# Tuning a nanobody against a Bacteroidota sorting domain protein

The target is a secretion system C-terminal sorting domain-containing protein from Bacteroidota.

Target sequence: MNLNKAIFLVALLTVAHFSYGQFREEGFGHNSPDLIKQVQVYPNPAIEFLSLKFETPQARKVRLTVYNILGNTLEVETEIVDEHEIKLKVKELATGYYFVSVRDEQAGLRGTYKFLKR

Starting nanobody, numbered sequentially along the chain: DVQLVESGGGLVQPGGSLRLSCAASGFTFSYSAMGWFRQAPGKEREFIGAIIIAIGEIYYAVSEKGRFTISRDNSKNTLYLQMNSLRPEDTAVYYCAAETGFYYWIYEAESYQYWGQGTLVTVSS

In silico complex, binder last:
Amino acid sequence: MNLNKAIFLVALLTVAHFSYGQFREEGFGHNSPDLIKQVQVYPNPAIEFLSLKFETPQARKVRLTVYNILGNTLEVETEIVDEHEIKLKVKELATGYYFVSVRDEQAGLRGTYKFLKR
Amino acid sequence: DVQLVESGGGLVQPGGSLRLSCAASGFTFSYSAMGWFRQAPGKEREFIGAIIIAIGEIYYAVSEKGRFTISRDNSKNTLYLQMNSLRPEDTAVYYCAAETGFYYWIYEAESYQYWGQGTLVTVSS
Repeated sequence: MNLNKAIFLVALLTVAHFSYGQFREEGFGHNSPDLIKQVQVYPNPAIEFLSLKFETPQARKVRLTVYNILGNTLEVETEIVDEHEIKLKVKELATGYYFVSVRDEQAGLRGTYKFLKR
Repeated sequence: DVQLVESGGGLVQPGGSLRLSCAASGFTFSYSAMGWFRQAPGKEREFIGAIIIAIGEIYYAVSEKGRFTISRDNSKNTLYLQMNSLRPEDTAVYYCAAETGFYYWIYEAESYQYWGQGTLVTVSS
């Protein structure tokens, strides 16, 4: 981990309280956005599956949450392909836009990706 | 046509507060991620924070934790930035931006397709 990349990361104050937004998301580790840039999400559009490919061996360490465009969580079956890849089985989803949220709570990393199911 | 219009900038004393607004039109607000960036003279554009509109998930730059709060009003297609405890180094042009495509790298300016014209915030005695 380079010191220059650390500039994107840390010196975090945890004083984040609501003001108007009323809703802050769960207290994620706010320390690092690196996971977002290191995850490939394909194919997009997706037909039968959506792959998430990690540069680091994180496939067994992350939690995935799928949302429809209204923000409701959906139950979607997953398959761990290897230490770097998870497949979401999206064949049964209706055509439309969805989000997949990726969280590694121990490393404090998270990201959310939009995809189109056809 | 897509438009993002920032407002609420101005001159404020150190320690003061300011609320910026970004009125959005020309795209489906709920399908987007919206972000706030700023650029001080001679500096690169800096990420402040972003929100995934449909799910309300908010991300903040590490350096801005605790002083700035992002919110939205879906009924008005409007994004807000509440800035408290302002310091002279917060002086910059503040921009809102929209990511309406299929890829969310919300920390990167290059991921955003649409940008407002910016609103100047000056923190000075």

Nothing here is measured in a lab: the structures and every effect on binding are computer predictions.

## Trial 1: Y31L+W105D

Problem: In the binder, Y31 of CDR1 rests on target I69 and Y97, while W105 of CDR3 lies against target I36 and K37. Does Y31L+W105D raise affinity?

Solution: Yes, predicted affinity improves greatly, and this becomes the template, the design that further swaps build on. In a shifted pose, L31 keeps target Y97 and a backbone hydrogen bond to target K114, while D105 only grazes target L35 and K37. Shedding bulk may let the loops settle better, though neither swap can be credited alone.

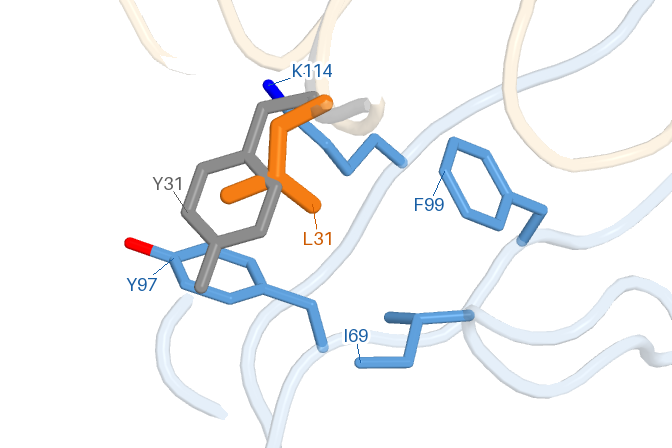
Y31L near target I69, Y97, F99 and K114, with the old binder overlaid on the new pose (old side chain gray, new orange, target blue). The close-ups each come from a single predicted structure, whose polar contacts are dashed; the description keeps to bonds found in a majority of the models.

## Trial 2: I52L+Y103W

Problem: I52 in CDR2 contacts target T112, and Y103 in CDR3 contacts target Y113. Is I52L+Y103W likely to gain or lose affinity?

Solution: Likely to lose a great deal. The pose moves, L52 still meets target T112, and W103 spreads over target I36, V39, V41 and Y113. The contacts don't explain the loss.

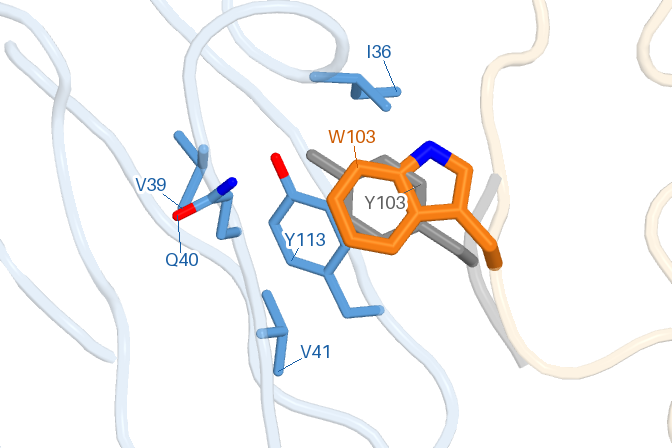
Y103W near target I36, V39, V41 and Y113, with the old binder overlaid on the new pose.

## Trial 3: I52T+Y104H

Problem: Binder I52 touches target T112, and Y104 in CDR3 leans on target F99. Weaker or stronger: the binder with I52T+Y104H?

Solution: Much weaker, the model predicts. T52 keeps target T112, which binder Y103 now reaches too, but H104 leaves target F99 and only brushes V39. Poorer hydrophobic cover of that strand surface may be the cost.

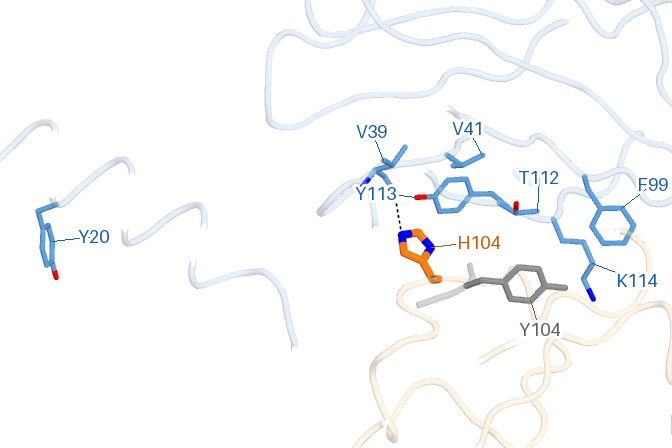
Y104H with target V39, F99, T112 and K114.

## Trial 4: S30G+D105Y

Problem: S30 in CDR1 skims target F99, and binder D105 skims target L35 and K37. Does S30G+D105Y make the binder less sticky?

Solution: Yes, less sticky by prediction. G30 remains marginal, Y105 finds no stable partner, and binder E57 loses a hydrogen bond to target S101 as the pose moves. Glycine's flexibility or tyrosine's bulk could be responsible.

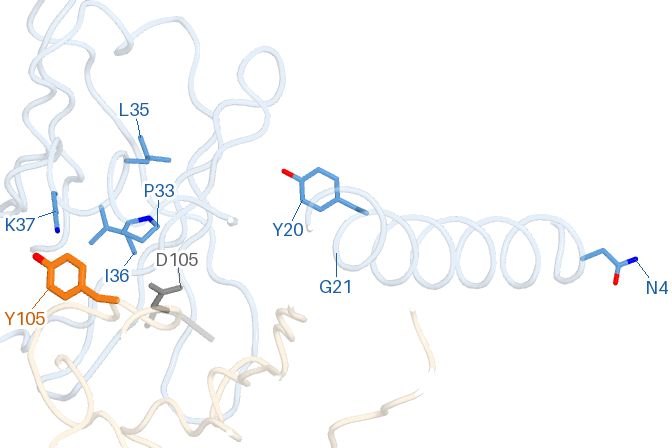
D105Y with target P33, L35, I36 and K37.

## Trial 5: Y103E

Problem: Binder Y103 sits against target Y113. Is Y103E a gain-of-affinity swap?

Solution: Yes, computed affinity improves, and Y103E joins the template. E103 has no lasting target contact, but the binder resettles so that D105 hydrogen bonds to target S32 and touches L35. Hydrogen bonds from binder E57 to target S101, and from binder G101 and F102 to target K114, disappear. The benefit seems indirect, perhaps because glutamate is comfortable facing water.

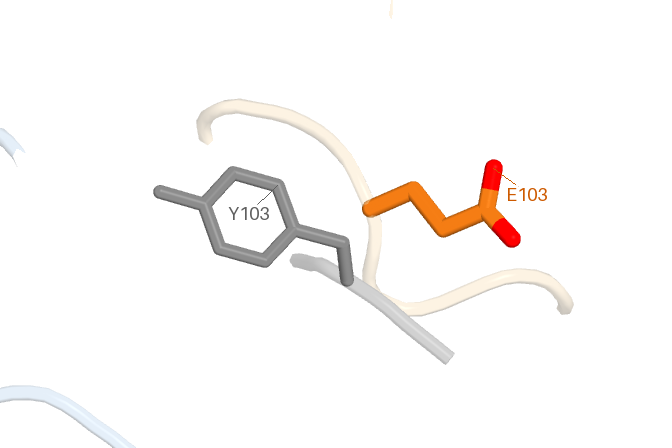
Y103E, with the old binder overlaid on the new pose and no target residue close enough to draw.

## Trial 6: I52V+D105W

Problem: Binder I52 now touches target F99 and T112, while D105 engages target S32 and L35. Should I52V+D105W gain or lose affinity?

Solution: It is expected to lose heavily. V52 keeps both partners, but W105 lies on target K37 and Q38, and the binder docks differently. The large ring may pull CDR3 out of an arrangement that aspartate allows.

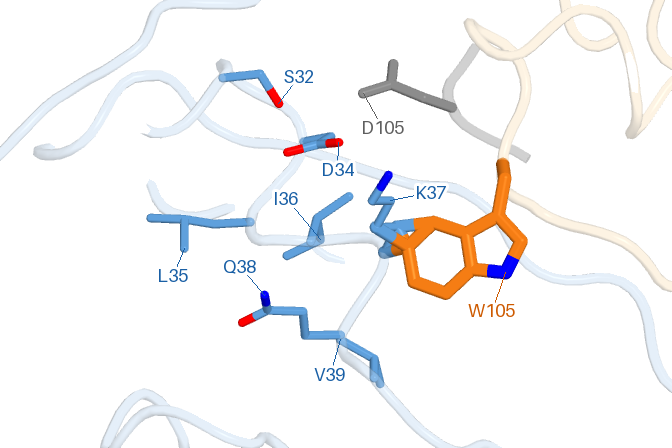
D105W with target S32, L35, K37 and Q38.

## Trial 7: Y104W

Problem: In this template, binder Y104 has no consistent target partner. Weaker or stronger with Y104W?

Solution: Weaker, as modelled. W104 finds no partner either, and its neighbor D105 lets go of target S32 and L35. The bigger ring may disturb the loop in this template.

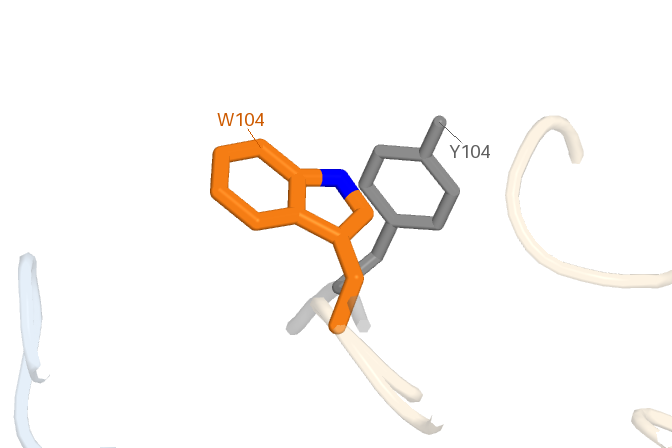
Y104W, with no target residue close enough to draw.

## Trial 8: E57Y

Problem: E57 in CDR2 forms salt bridges with target R103 and R110 and a hydrogen bond with target T112. Does E57Y leave the binder less sticky?

Solution: Yes, it is predicted to be far less sticky. Y57 hydrogen bonds to target Y67 and touches S101, but the old polar links vanish, as do CDR3's hydrogen bonds to target S32 and D34. New packing elsewhere apparently cannot replace an acid beside arginines.

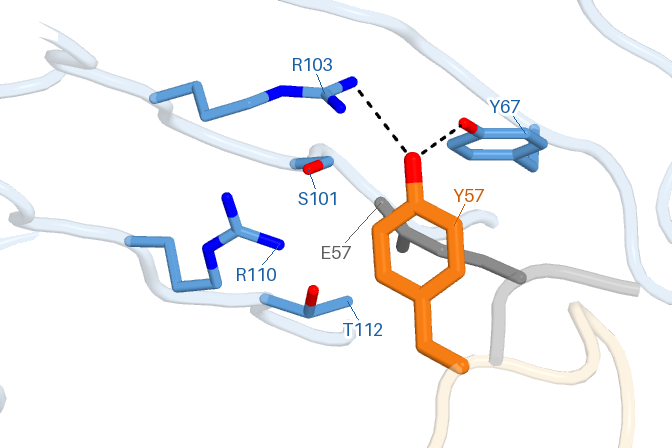
E57Y among target Y67, S101, R103, R110 and T112.

## Trial 9: I55R

Problem: I55 in CDR2 rests on target Y67. Does I55R increase affinity?

Solution: No, predicted affinity falls sharply. The variant cannot be placed reliably, so its contacts are unknown. A long, charged side chain plausibly suits this aromatic patch poorly.

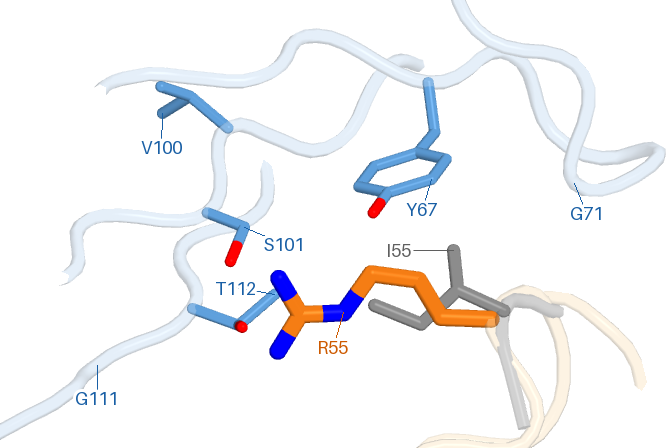
I55R overlaid on the earlier design's pose, near target Y67, G71, S101 and T112.

## Trial 10: I58T+E108D

Problem: The backbone of I58 in CDR2 hydrogen bonds to target R110, and E108 in CDR3 grazes target H30, N31 and S32. Is I58T+E108D likely to gain or lose affinity?

Solution: A gain is predicted, and both swaps enter the template. T58 keeps the backbone bond, and D108 only brushes target H30. The pose shifts, but these contacts offer no clear explanation.

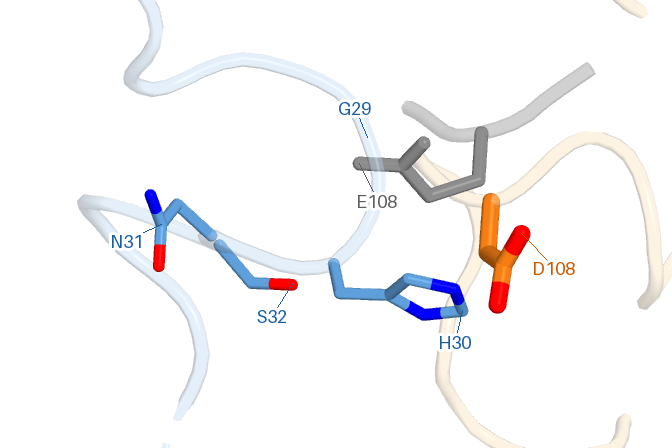
E108D beside target G29, H30, N31 and S32.

## Trial 11: I52R+E57D

Problem: Binder I52 covers target F99 and T112, while E57 bonds with target R103, R110 and T112. Weaker or stronger with I52R+E57D?

Solution: Far weaker in the model. R52 hydrogen bonds to the backbone of target T112 but leaves F99, and D57 makes no salt bridges. Aspartate may be too short, and arginine may be unwelcome on an already positive surface.

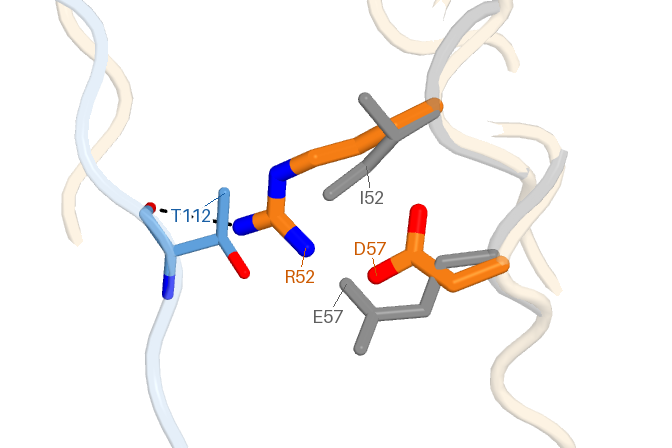
I52R+E57D near target T112, with the old binder overlaid on the new pose.

## Trial 12: I55L+Y104D

Problem: Binder I55 touches target Y67, and binder Y104 lacks a firm contact. Does I55L+Y104D make the binder less sticky?

Solution: Yes, computed binding is much poorer. L55 reaches target Y67 and F99, D104 stays unengaged, and binder A54 slips off target I69. Either the altered side-chain branching or the added charge could unsettle the pose.

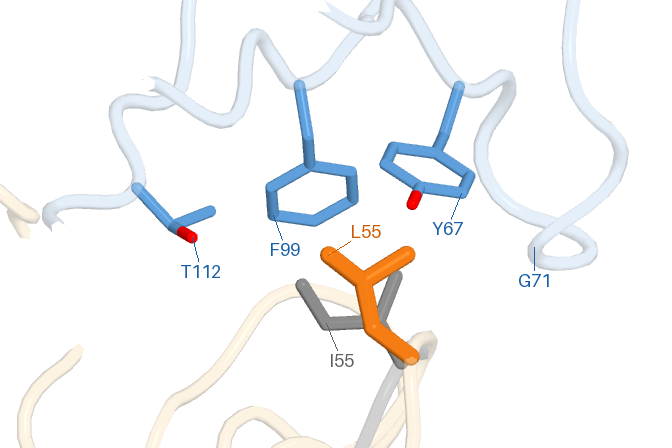
I55L with target Y67, G71, F99 and T112.

## Trial 13: Y104W+I106P

Problem: In CDR3, Y104 has no stable partner and I106 only skims target L35. Is Y104W+I106P a gain-of-affinity pair?

Solution: Yes, predicted affinity improves, and the template takes both. P106 settles on target L35, while W104 remains unengaged. Binder G101 regains its backbone bond to target K114, F102 trades target F99 for N44 and Y97, and D105 releases target S32. Since Y104W alone loses on an earlier template, proline probably helps by shaping the loop, possibly together with tryptophan.

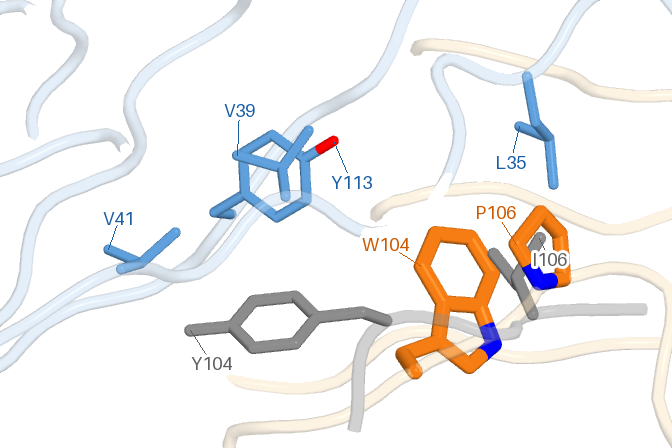
Y104W+I106P with target L35, V39, V41 and Y113.

## Trial 14: D108E

Problem: Binder D108 now touches and hydrogen bonds to target H30. Is D108E likely to gain or lose affinity?

Solution: Likely neither; predicted affinity holds, and the template keeps D108. E108 merely grazes target N31, which binder Y107 now contacts. The lost bond may matter little, or the new packing may offset it.

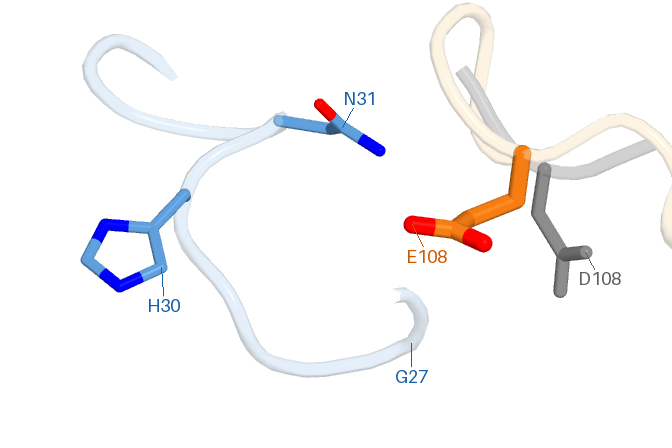
D108E near target G27, H30 and N31.

## Trial 15: F102L+Y107L

Problem: In CDR3, F102 nestles among target N44, Y97, K114, F115 and L116. Binder Y107 touches target H30, S32 and L35 and hydrogen bonds to S32 and D34. Weaker or stronger with F102L+Y107L?

Solution: Much weaker, by prediction. L102 loses target N44, and L107 touches only target P33. Binder E99 gains a salt bridge to target K114, but binder T100 loses its backbone bond there. Leucine offers neither a ring nor a hydroxyl, which probably matters at one or both sites.

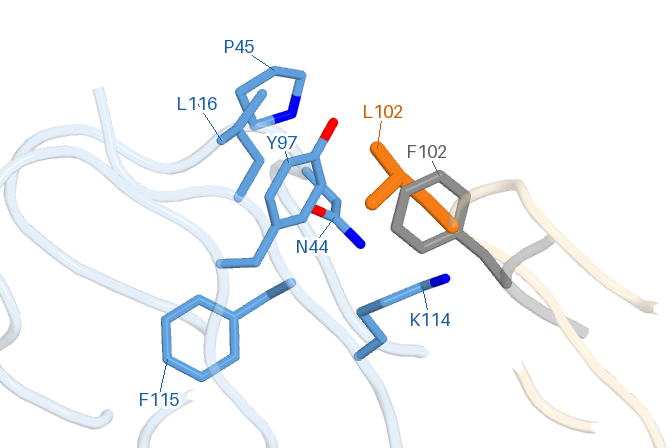
F102L among target N44, Y97, K114, F115 and L116.

## Trial 16: Y59E+D105Y

Problem: Y59 in CDR2 lies against target L35 and R110, while binder D105 brushes target H30 and L35. Is the binder less sticky with Y59E+D105Y?

Solution: Yes, far less in the model. E59 forms a salt bridge with target R110 and Y105 meets target K37, but binder positions 59 and 106 both lose target L35. Binder Y107 also loses its bond to target D34. The new charge pair seems a poor trade for the hold on this loop.

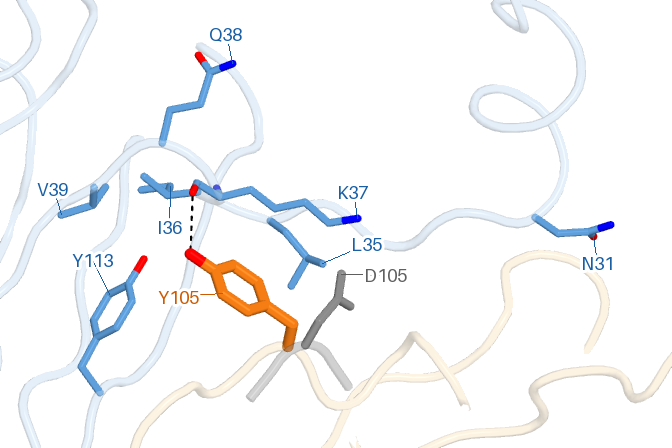
D105Y with target L35, I36, K37 and Q38.

## Trial 17: E57D+Y107R

Problem: Binder E57 hydrogen bonds to target T112, and Y107 grips target H30, S32, D34 and L35. Does E57D+Y107R raise affinity?

Solution: No, it reduces predicted affinity. D57 hardly reaches the target, while R107 turns to target F28 and the backbone of E25 and G27. Other binder residues gain contacts with target F28 and G29, apparently too little to replace the original bonds.

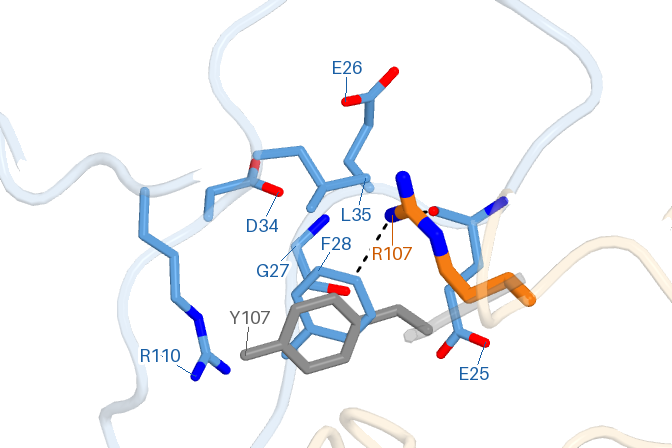
Y107R with target E25, G27, F28, D34 and L35.

## What this target wants

The best design comes from trial 13 and carries Y31L+I58T+Y103E+Y104W+W105D+I106P+E108D. It is predicted to bind far better than the start, with a confidently modelled interface.

Final sequence: DVQLVESGGGLVQPGGSLRLSCAASGFTFSLSAMGWFRQAPGKEREFIGAIIIAIGETYYAVSEKGRFTISRDNSKNTLYLQMNSLRPEDTAVYYCAAETGFEWDPYDAESYQYWGQGTLVTVSS

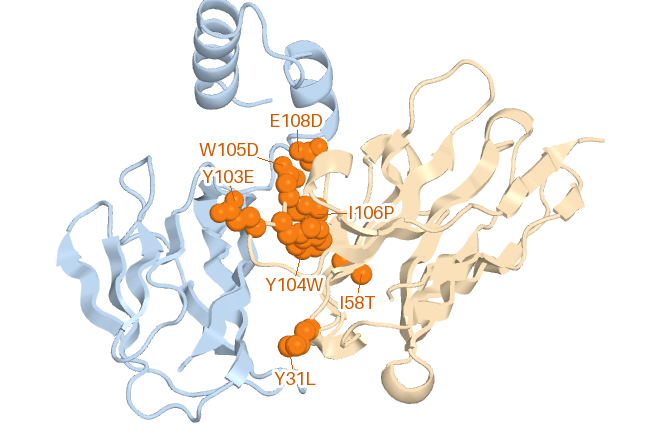
The final complex, with the target pale blue, the binder pale orange and side chains changed from the start as orange spheres.

The predictions favor hydrophobic cover for the target's strands and the adjoining I69. Binder L31, I52, A54 and I55 supply aliphatic side chains around target Y67, Y97 and F99, and binder F102 adds a ring between target N44, Y97 and L116. Binder position 57 prefers glutamate, near target T112 and the arginines. Backbone hydrogen bonds tie binder T58 to target R110, and binder T100 and G101 to target K114.

Along the target's H30 to L35 stretch, the predictions favor binder tyrosines at 59 and 107 and proline at 106. Either acid serves at 108, and glutamate beats tyrosine at 103 without a steady contact.

They disfavor arginine at 55 and tyrosine at 57. Replacing I52, shortening E57 or putting an aromatic at 105 also accompanies losses, though always alongside another swap. Extra contacts alone are a poor guide, since several variants gain them while giving up the hold on the target's loop and falling in predicted affinity.